Substitutions in a nanobody against a hemerythrin-like protein

The target is a hemerythrin-like domain-containing protein from Candidatus Falkowbacteria, possibly a single domain of it: MPLLEWKDDYSVGVEEFDRQHKKMFGLINGLHDKMREKIMDKNDLEKLLAELSAYAEEHLKTEEKYFALYDYPQKEAHAKTHDTYREKIRDFMAAEQDHFASFEIMDFLEDWWLGHVITMDKAYEPFFKEKIKP

The starting nanobody, numbered sequentially along its chain: QVQLQESGGGLVQAGGSLRLSCAASGTIKSLRYMGWYRQAPGKERELVAGIRRNGGTMYADSVKSRFTISRDNAKNTVYLQMNSLKPEDTAVYYCAAQASKFSREVYWGQGTQVTVSS

Here is the predicted structure of the unmutated complex.
């Protein structure tokens, strides 16, 4: 069973964002699987995090662009949560190596992405579903 | 401080089973992560299985489906059920735990020997 299983009620009503969220879950699941197979060193973790973070940043910027384009009322509060994510990734990559680093990064990724999608992103569904048609 | 004490190791024939236990004691608020590592002679210590407080688990691929990790949060105890043991599983097994998300200190047990005879 995957670490993050997509459920239909996680949809935010915008097909492009749903695809991107599903891709993020897949990337996190892939990282989880690789971490279980060996003890990660810091260089391995940094490389995998850099790859995941590049896609994540593209997605977060896309949301922020749509927030500005359509003047989403909660755009500042929402963007602050994106900055919190960016800060935590930066801080975690600077952390000293320890044997539970893999669990710490996985807890953060799972908690943040699942929680962000079902709260902050879900909150923009009523606003964007009528403005962004398939 | 947290002290970890492993038990349940020993000598077993290939194909057999063992159940390891690790009890945490000391000044404990919460153990966020618990797990088992092993180290065979001349090899690096490697993850065997880990379990988060919420019950989420992670296994080394080499023990997947043969080993089951579980924990009793009320007793601050983690278990490793090891079935279908192979000589390659021979190692010293170490319990590990991390108590707080604000402290990244990892606590280690003294280790318990598991020897699987062919």
């Amino acid at each position: 069973m995957p670490l993050l299983e997509w459920k239909d009620d996680y949809s935010v009503g915008v097909e492009e964002f749903d695809r991107q969220h599903k891709k993020m879950f897949g990337l996190i699941n892939g990282l989880h699987d690789k971490m279980r197979e060996k003890i990660m060193d810091k260089n391995d973790l940094e490389k995998l995090l850099a790859e995941l973070s590049a896609y994540a940043e593209e997605h977060l910027k896309t949301e922020e662009k749509y927030f500005a384009l359509y003047d989403y009322p909660q755009k500042e509060a929402h963007a602050k949560t994106h900055d919190t994510y960016r800060e935590k990734i930066r801080d975690f990559m600077a952390a000293e190596q320890d044997h539970f680093a893999s669990f710490e990064i996985m807890d953060f990724l799972e908690d943040w992405w699942l929680g962000h999608v079902i709260t902050m992103d879900k909150a923009y569904e009523p606003f964007f579903k009528e403005k962004i048609k398939p | 401080q947290v002290q970890l004490q492993e038990s349940g190791g020993g000598l077993v024939q290939a194909g057999g089973s063992l159940r390891l236990s690790c009890a945490a004691s000391g000044t404990i608020k919460s153990l966020r992560y618990m797990g088992w590592y092993r180290q065979a002679p001349g090899k690096e210590r490697e993850l065997v299985a880990g379990i988060r407080r919420n019950g989420g688990t992670m296994y080394a691929d080499s023990v997947k489906s043969r080993f089951t990790i579980s924990r009793d949060n009320a007793k601050n105890t983690v278990y490793l059920q090891m079935n279908s043991l192979k000589p390659e599983d021979t190692a010293v097994y170490y319990c590990a735990a991390q108590a707080s998300k604000f402290s990244r200190e990892v606590y280690w047990g003294q280790g318990t020997q598991v020897t699987v005879s062919s």

Every structure and outcome here is a computed prediction, and nothing was measured.

Problem. The first design combines Y33F and G35A (CDR1), Y59W (CDR2) and R104P (CDR3). Binder Y33 packs against target F100, F103, E104 and D107, hydrogen-bonding to the last, while binder R104 forms salt bridges with target D98 and E104. Binder G35 grazes target F100, and Y59 has no steady partner. Does predicted binding go up, go down or stay flat?

Solution. Down, with no reliable pose. Losing a hydroxyl and a positive charge may matter, but the four substitutions cannot be separated. The starting sequence remains the template, the best design so far.

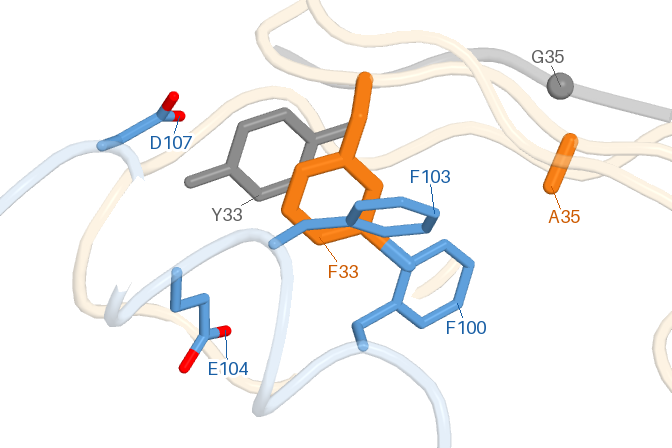
Y33F and G35A near target F100, F103, E104 and D107, with old side chains gray, new ones orange and target residues blue. Here and below, any dashes link polar atoms that lie close in one sampled model; the text counts only contacts that most of the models share.

Problem. Y33I replaces that same tyrosine, and A96S changes a CDR3 alanine resting against target F100. Is this design worth synthesizing for tighter predicted binding?

Solution. No, it is predicted to bind worse, and its placement is uncertain. Removing a ring and adding polarity may both reduce nonpolar packing around target F100.

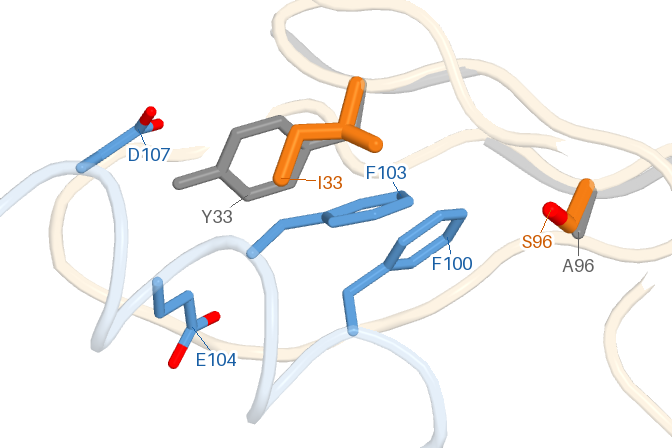
Y33I and A96S, overlaid on the template's pose, near target F100, F103, E104 and D107.

Problem. Binder R52 in CDR2 forms salt bridges with target D107 and E110, and binder R104 with target D98 and E104. True or false: R52Y with R104S weakens predicted binding.

Solution. True, and no dependable pose emerges. Two positive charges facing an acidic surface disappear together, a plausible cause.

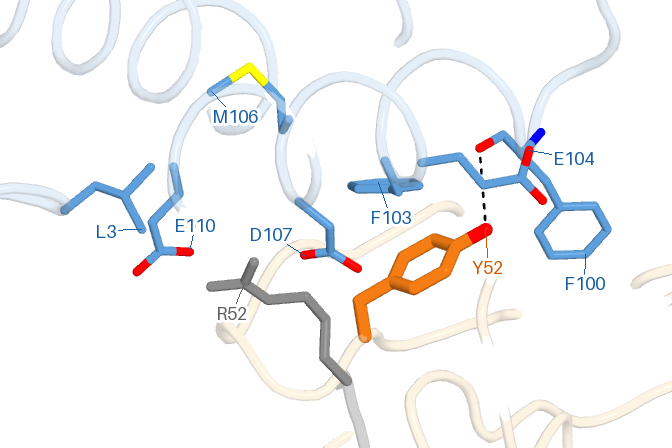
R52Y near target F103, D107 and E110.

Problem. G50I adds a side chain in CDR2, where glycine only brushes target F103. Is predicted binding up, down or flat?

Solution. Down, without a trustworthy pose. A rigid, branched side chain may crowd this spot.

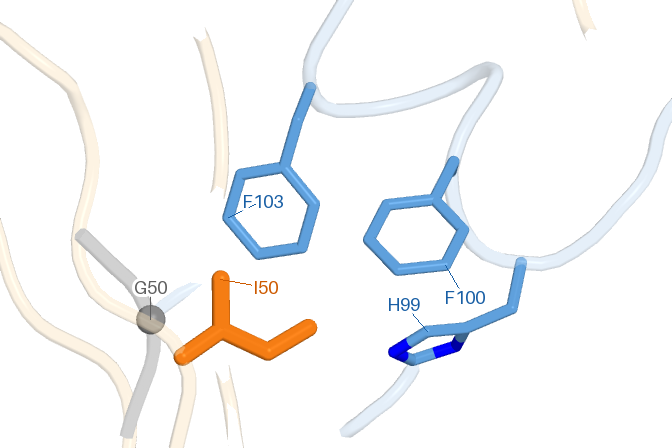
G50I near target H99, F100 and F103.

Problem. R52Y alone replaces the arginine paired with target D107 and E110. Do the predictions justify making it?

Solution. No, modelled binding is weaker and the pose unresolved. This substitution is enough to hurt by itself, probably because neutral tyrosine cannot replace the salt bridges.

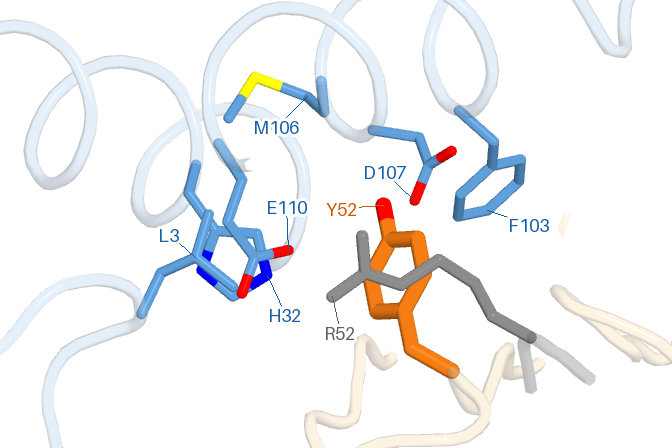
R52Y near target F103, M106, D107 and E110.

Problem. M34F changes a CDR1 residue that skims target F100. Q98R changes a CDR3 glutamine that lies against target F100 and hydrogen-bonds to target E104. True or false: the pair weakens predicted binding.

Solution. False, predicted binding strengthens, and this becomes the template. Binder R98 keeps the packing and forms salt bridges with target D98 and E104, while F34 remains peripheral. The pose shifts: framework L47 meets target I39 and H99, and Y37 hydrogen-bonds to that histidine's side chain instead of its backbone. Binder A96 and W108 lose their packing. Charge pairing is a likely explanation, though neither substitution is tested alone.

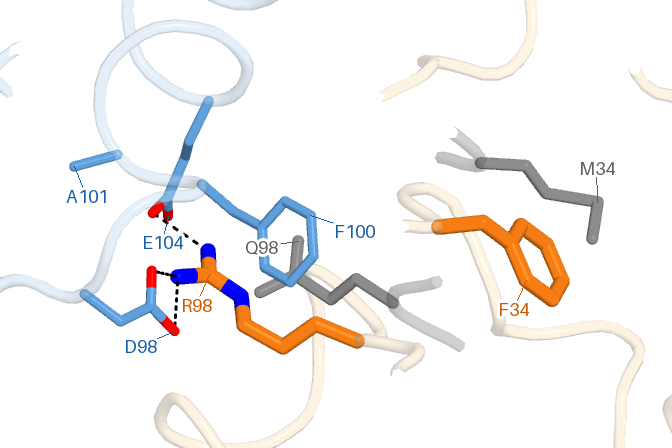
Q98R and M34F near target D98, F100 and E104.

Problem. I28S and K29F in CDR1 and A99L in CDR3 change residues without steady target contacts. R98Q accompanies them, replacing the arginine paired with target D98 and E104. Is predicted binding up, down or flat?

Solution. Sharply down, with no reliable pose. The lost arginine is the natural suspect, although the others could disturb the loops.

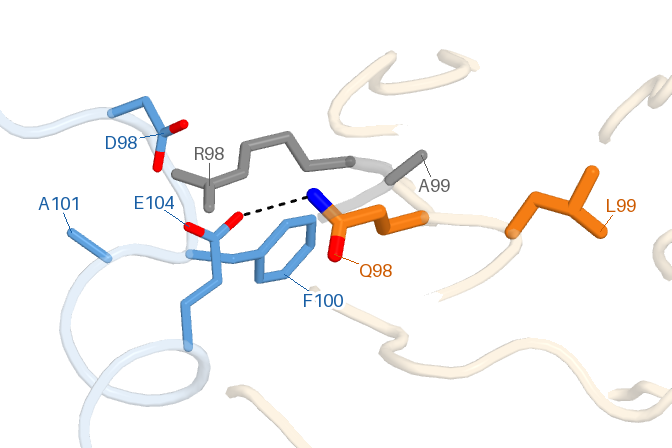
R98Q and A99L near target D98, F100 and E104.

Problem. Y33I, G56S, S100K and R104A come together. Binder Y33 still contacts target F100, F103, E104 and D107, and R104 now pairs only with target E104. Binder G56 (CDR2) and S100 (CDR3) graze target F103 and E104, respectively. Is this a promising candidate for tighter predicted binding?

Solution. No, it is predicted to bind far worse and cannot be placed with confidence. Losing the tyrosine and a salt bridge may outweigh anything the new lysine offers.

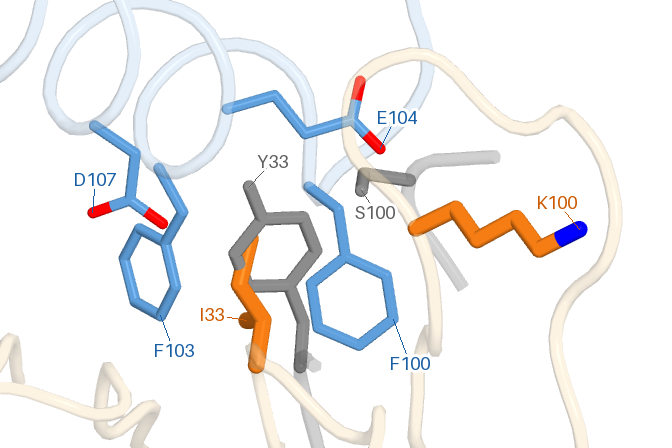
Y33I and S100K near target F100, F103, E104 and D107.

Problem. Y33K puts lysine in that tyrosine's place, and I51V shortens a CDR2 residue at the fringe of target F103. True or false: predicted binding weakens.

Solution. True, greatly, and no clear pose is found. Lysine might suit the nearby acids, but probably cannot cover the target's phenylalanines as a ring does.

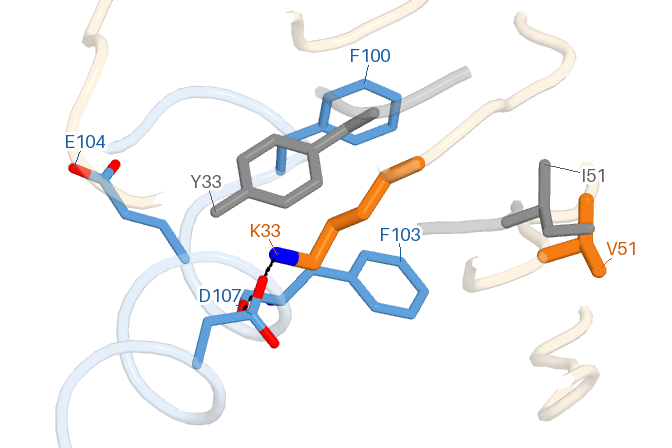
Y33K and I51V near target F100, F103, E104 and D107.

Problem. G50L and M58L both lie in CDR2. The glycine brushes target F103, and the methionine sits against target I39, F100 and F103. Is predicted binding up, down or flat?

Solution. Down. Binder L50 contacts target H99, F100 and F103, while L58 keeps target I39 and F103, loses F100 and gains R36 and K38. The added contacts do not explain the decline, though bulk at position 50 may fit awkwardly.

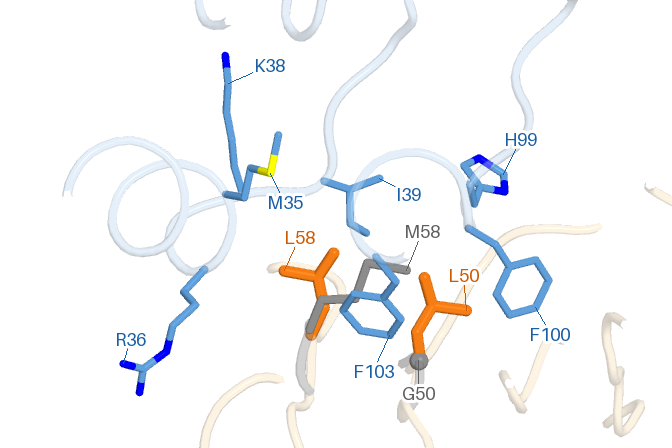
M58L and G50L near target R36, K38, I39, H99, F100 and F103.

Problem. G56D replaces a CDR2 glycine that makes only glancing contact with target F103. Do the predictions make it worth synthesizing?

Solution. Yes, it is expected to bind more tightly and becomes the template. Binder D56 hydrogen-bonds to target H32 and packs against H32 and M35. A short carboxylate appears to reach a polar partner unavailable to glycine.

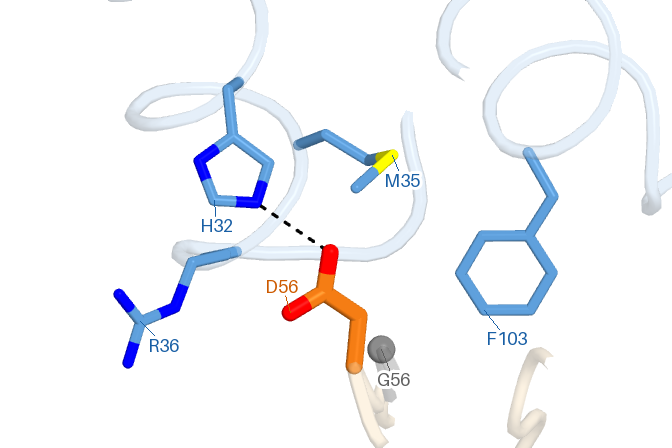
G56D near target H32, M35, R36 and F103.

Problem. Y33L and R52S replace two binder residues that contact target F103 and D107, among others. In CDR3, F102R changes a residue lying against target E104 and F108, and R104W one now hydrogen-bonded to the backbone of target E96. True or false: this design has weaker predicted binding.

Solution. True, by a wide margin, with no dependable pose. Removing both partners of target D107 could be responsible, but no single cause is isolated.

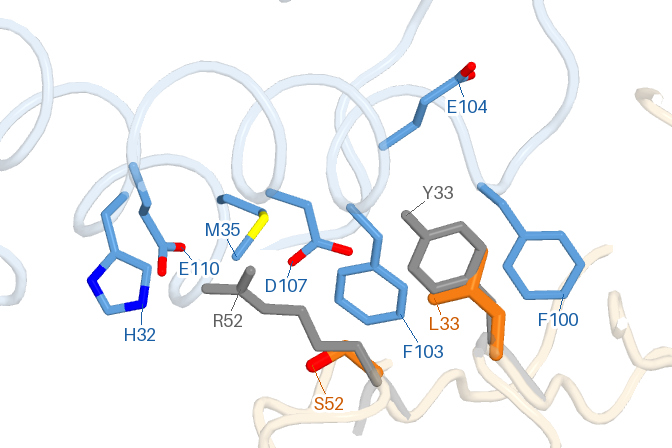
Y33L and R52S, overlaid on the template's pose, near target F100, F103, E104, D107 and E110.

Problem. G50Q, R52M, F102K and R104F come next. Binder G50 skims target F103, R52 pairs with target D107 and E110, F102 contacts target E104 and F108, and R104 bonds to target E96's backbone. Is predicted binding up, down or flat?

Solution. Far down, and the placement is uncertain. Methionine lacks arginine's charge, and glutamine adds bulk at position 50, either of which may contribute.

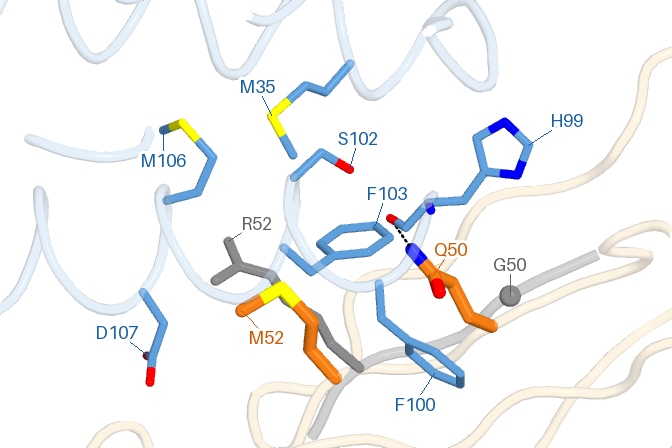
R52M and G50Q near target H99, F100, F103 and D107.

Problem. R52V and R98M replace the arginines paired with target D107 and E110, and with target D98 and E104, respectively. Is the design worth making for tighter predicted binding?

Solution. No, computed binding is much weaker, without a convincing pose. Nonpolar side chains presumably leave those acids poorly compensated.

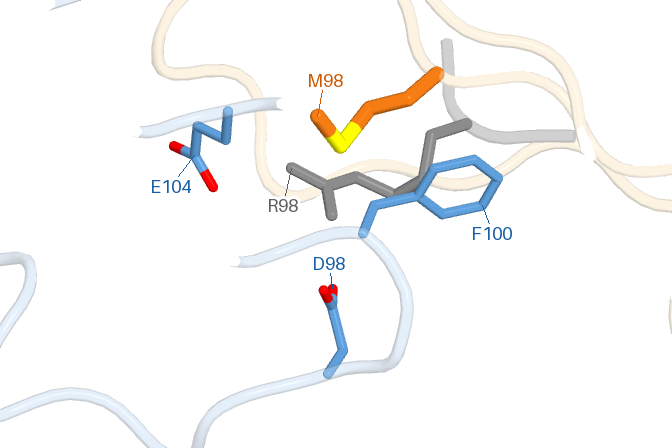
R98M near target D98, F100 and E104.

Problem. This design combines I28S, T57A, K101R and S103N. Binder K101 in CDR3 lies against target D107 and forms a salt bridge with target D111. Binder T57 in CDR2 grazes target R36 and F103, while I28 and S103 have no steady partners. True or false: predicted binding weakens.

Solution. False, it strengthens, and all four enter the template. Binder R101 keeps the lysine's contacts, adds packing against target E104 and hydrogen-bonds to target D107's backbone. The other three gain no contacts. Binder Y33 gains a hydrogen bond to target E104's backbone, while binder F102 loses its contacts. Arginine's broader hydrogen-bonding group may help, but the credit cannot be assigned.

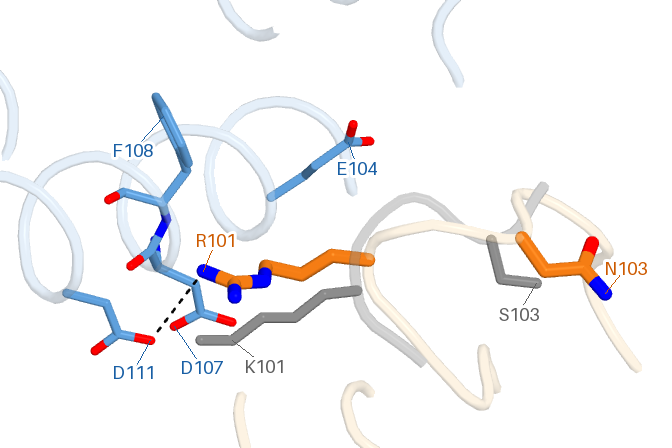
K101R and S103N near target E104, D107, F108 and D111.

Problem. I51L changes the branching of a CDR2 residue that just brushes target F103. Is predicted binding up, down or flat?

Solution. Down, so the template stays. Leucine makes similarly slight contact, but binder Y33 loses its hydrogen bond to target E104's backbone, suggesting an indirect effect.

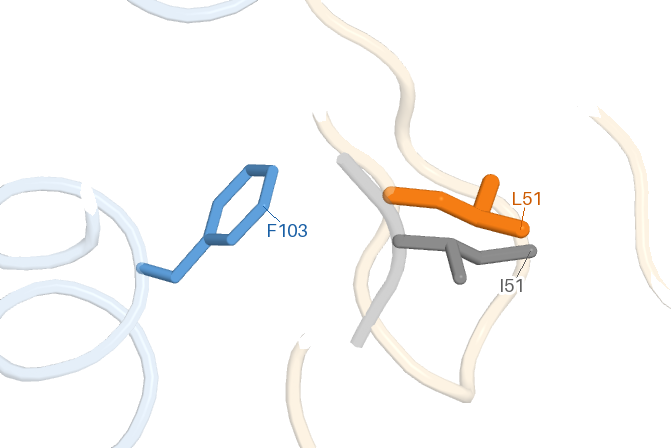
I51L near target F103.

The best design carries I28S, M34F, G56D, T57A, Q98R, K101R and S103N. It has a confidently modelled interface and is predicted to bind far better than the start: QVQLQESGGGLVQAGGSLRLSCAASGTSKSLRYFGWYRQAPGKERELVAGIRRNGDAMYADSVKSRFTISRDNAKNTVYLQMNSLKPEDTAVYYCAARASRFNREVYWGQGTQVTVSS

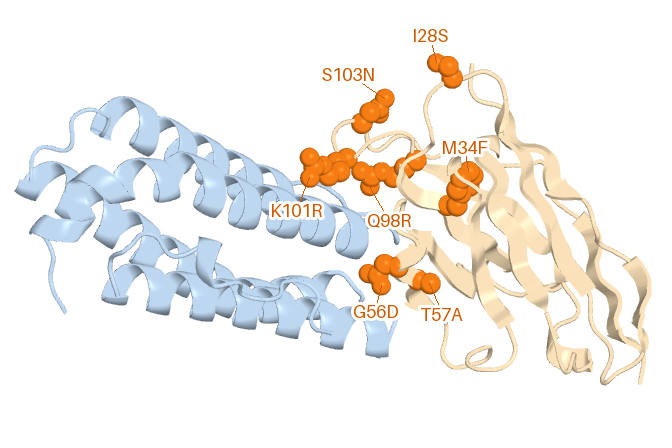
The final complex, with the target pale blue, the binder pale orange and side chains that differ from the start as orange spheres.

The predictions favor a binder that covers target F100 and F103 while supplying positive charge to the surrounding acids. Tyrosine at binder position 33 offers both packing and hydrogen bonds, and every design replacing it fares worse, though always alongside other substitutions. Arginines suit binder position 52 (facing target D107 and E110), 98 (target D98 and E104) and 101 (target D111), with binder R32 and R104 adding salt bridges to target D107 and E104, respectively.

Aspartate at binder position 56 is favored for reaching target H32, while binder Y37, L47 and M58 cover the patch around target I39 and H99. The predictions argue against neutralizing binder R52 or R98, enlarging G50 or swapping I51 for leucine.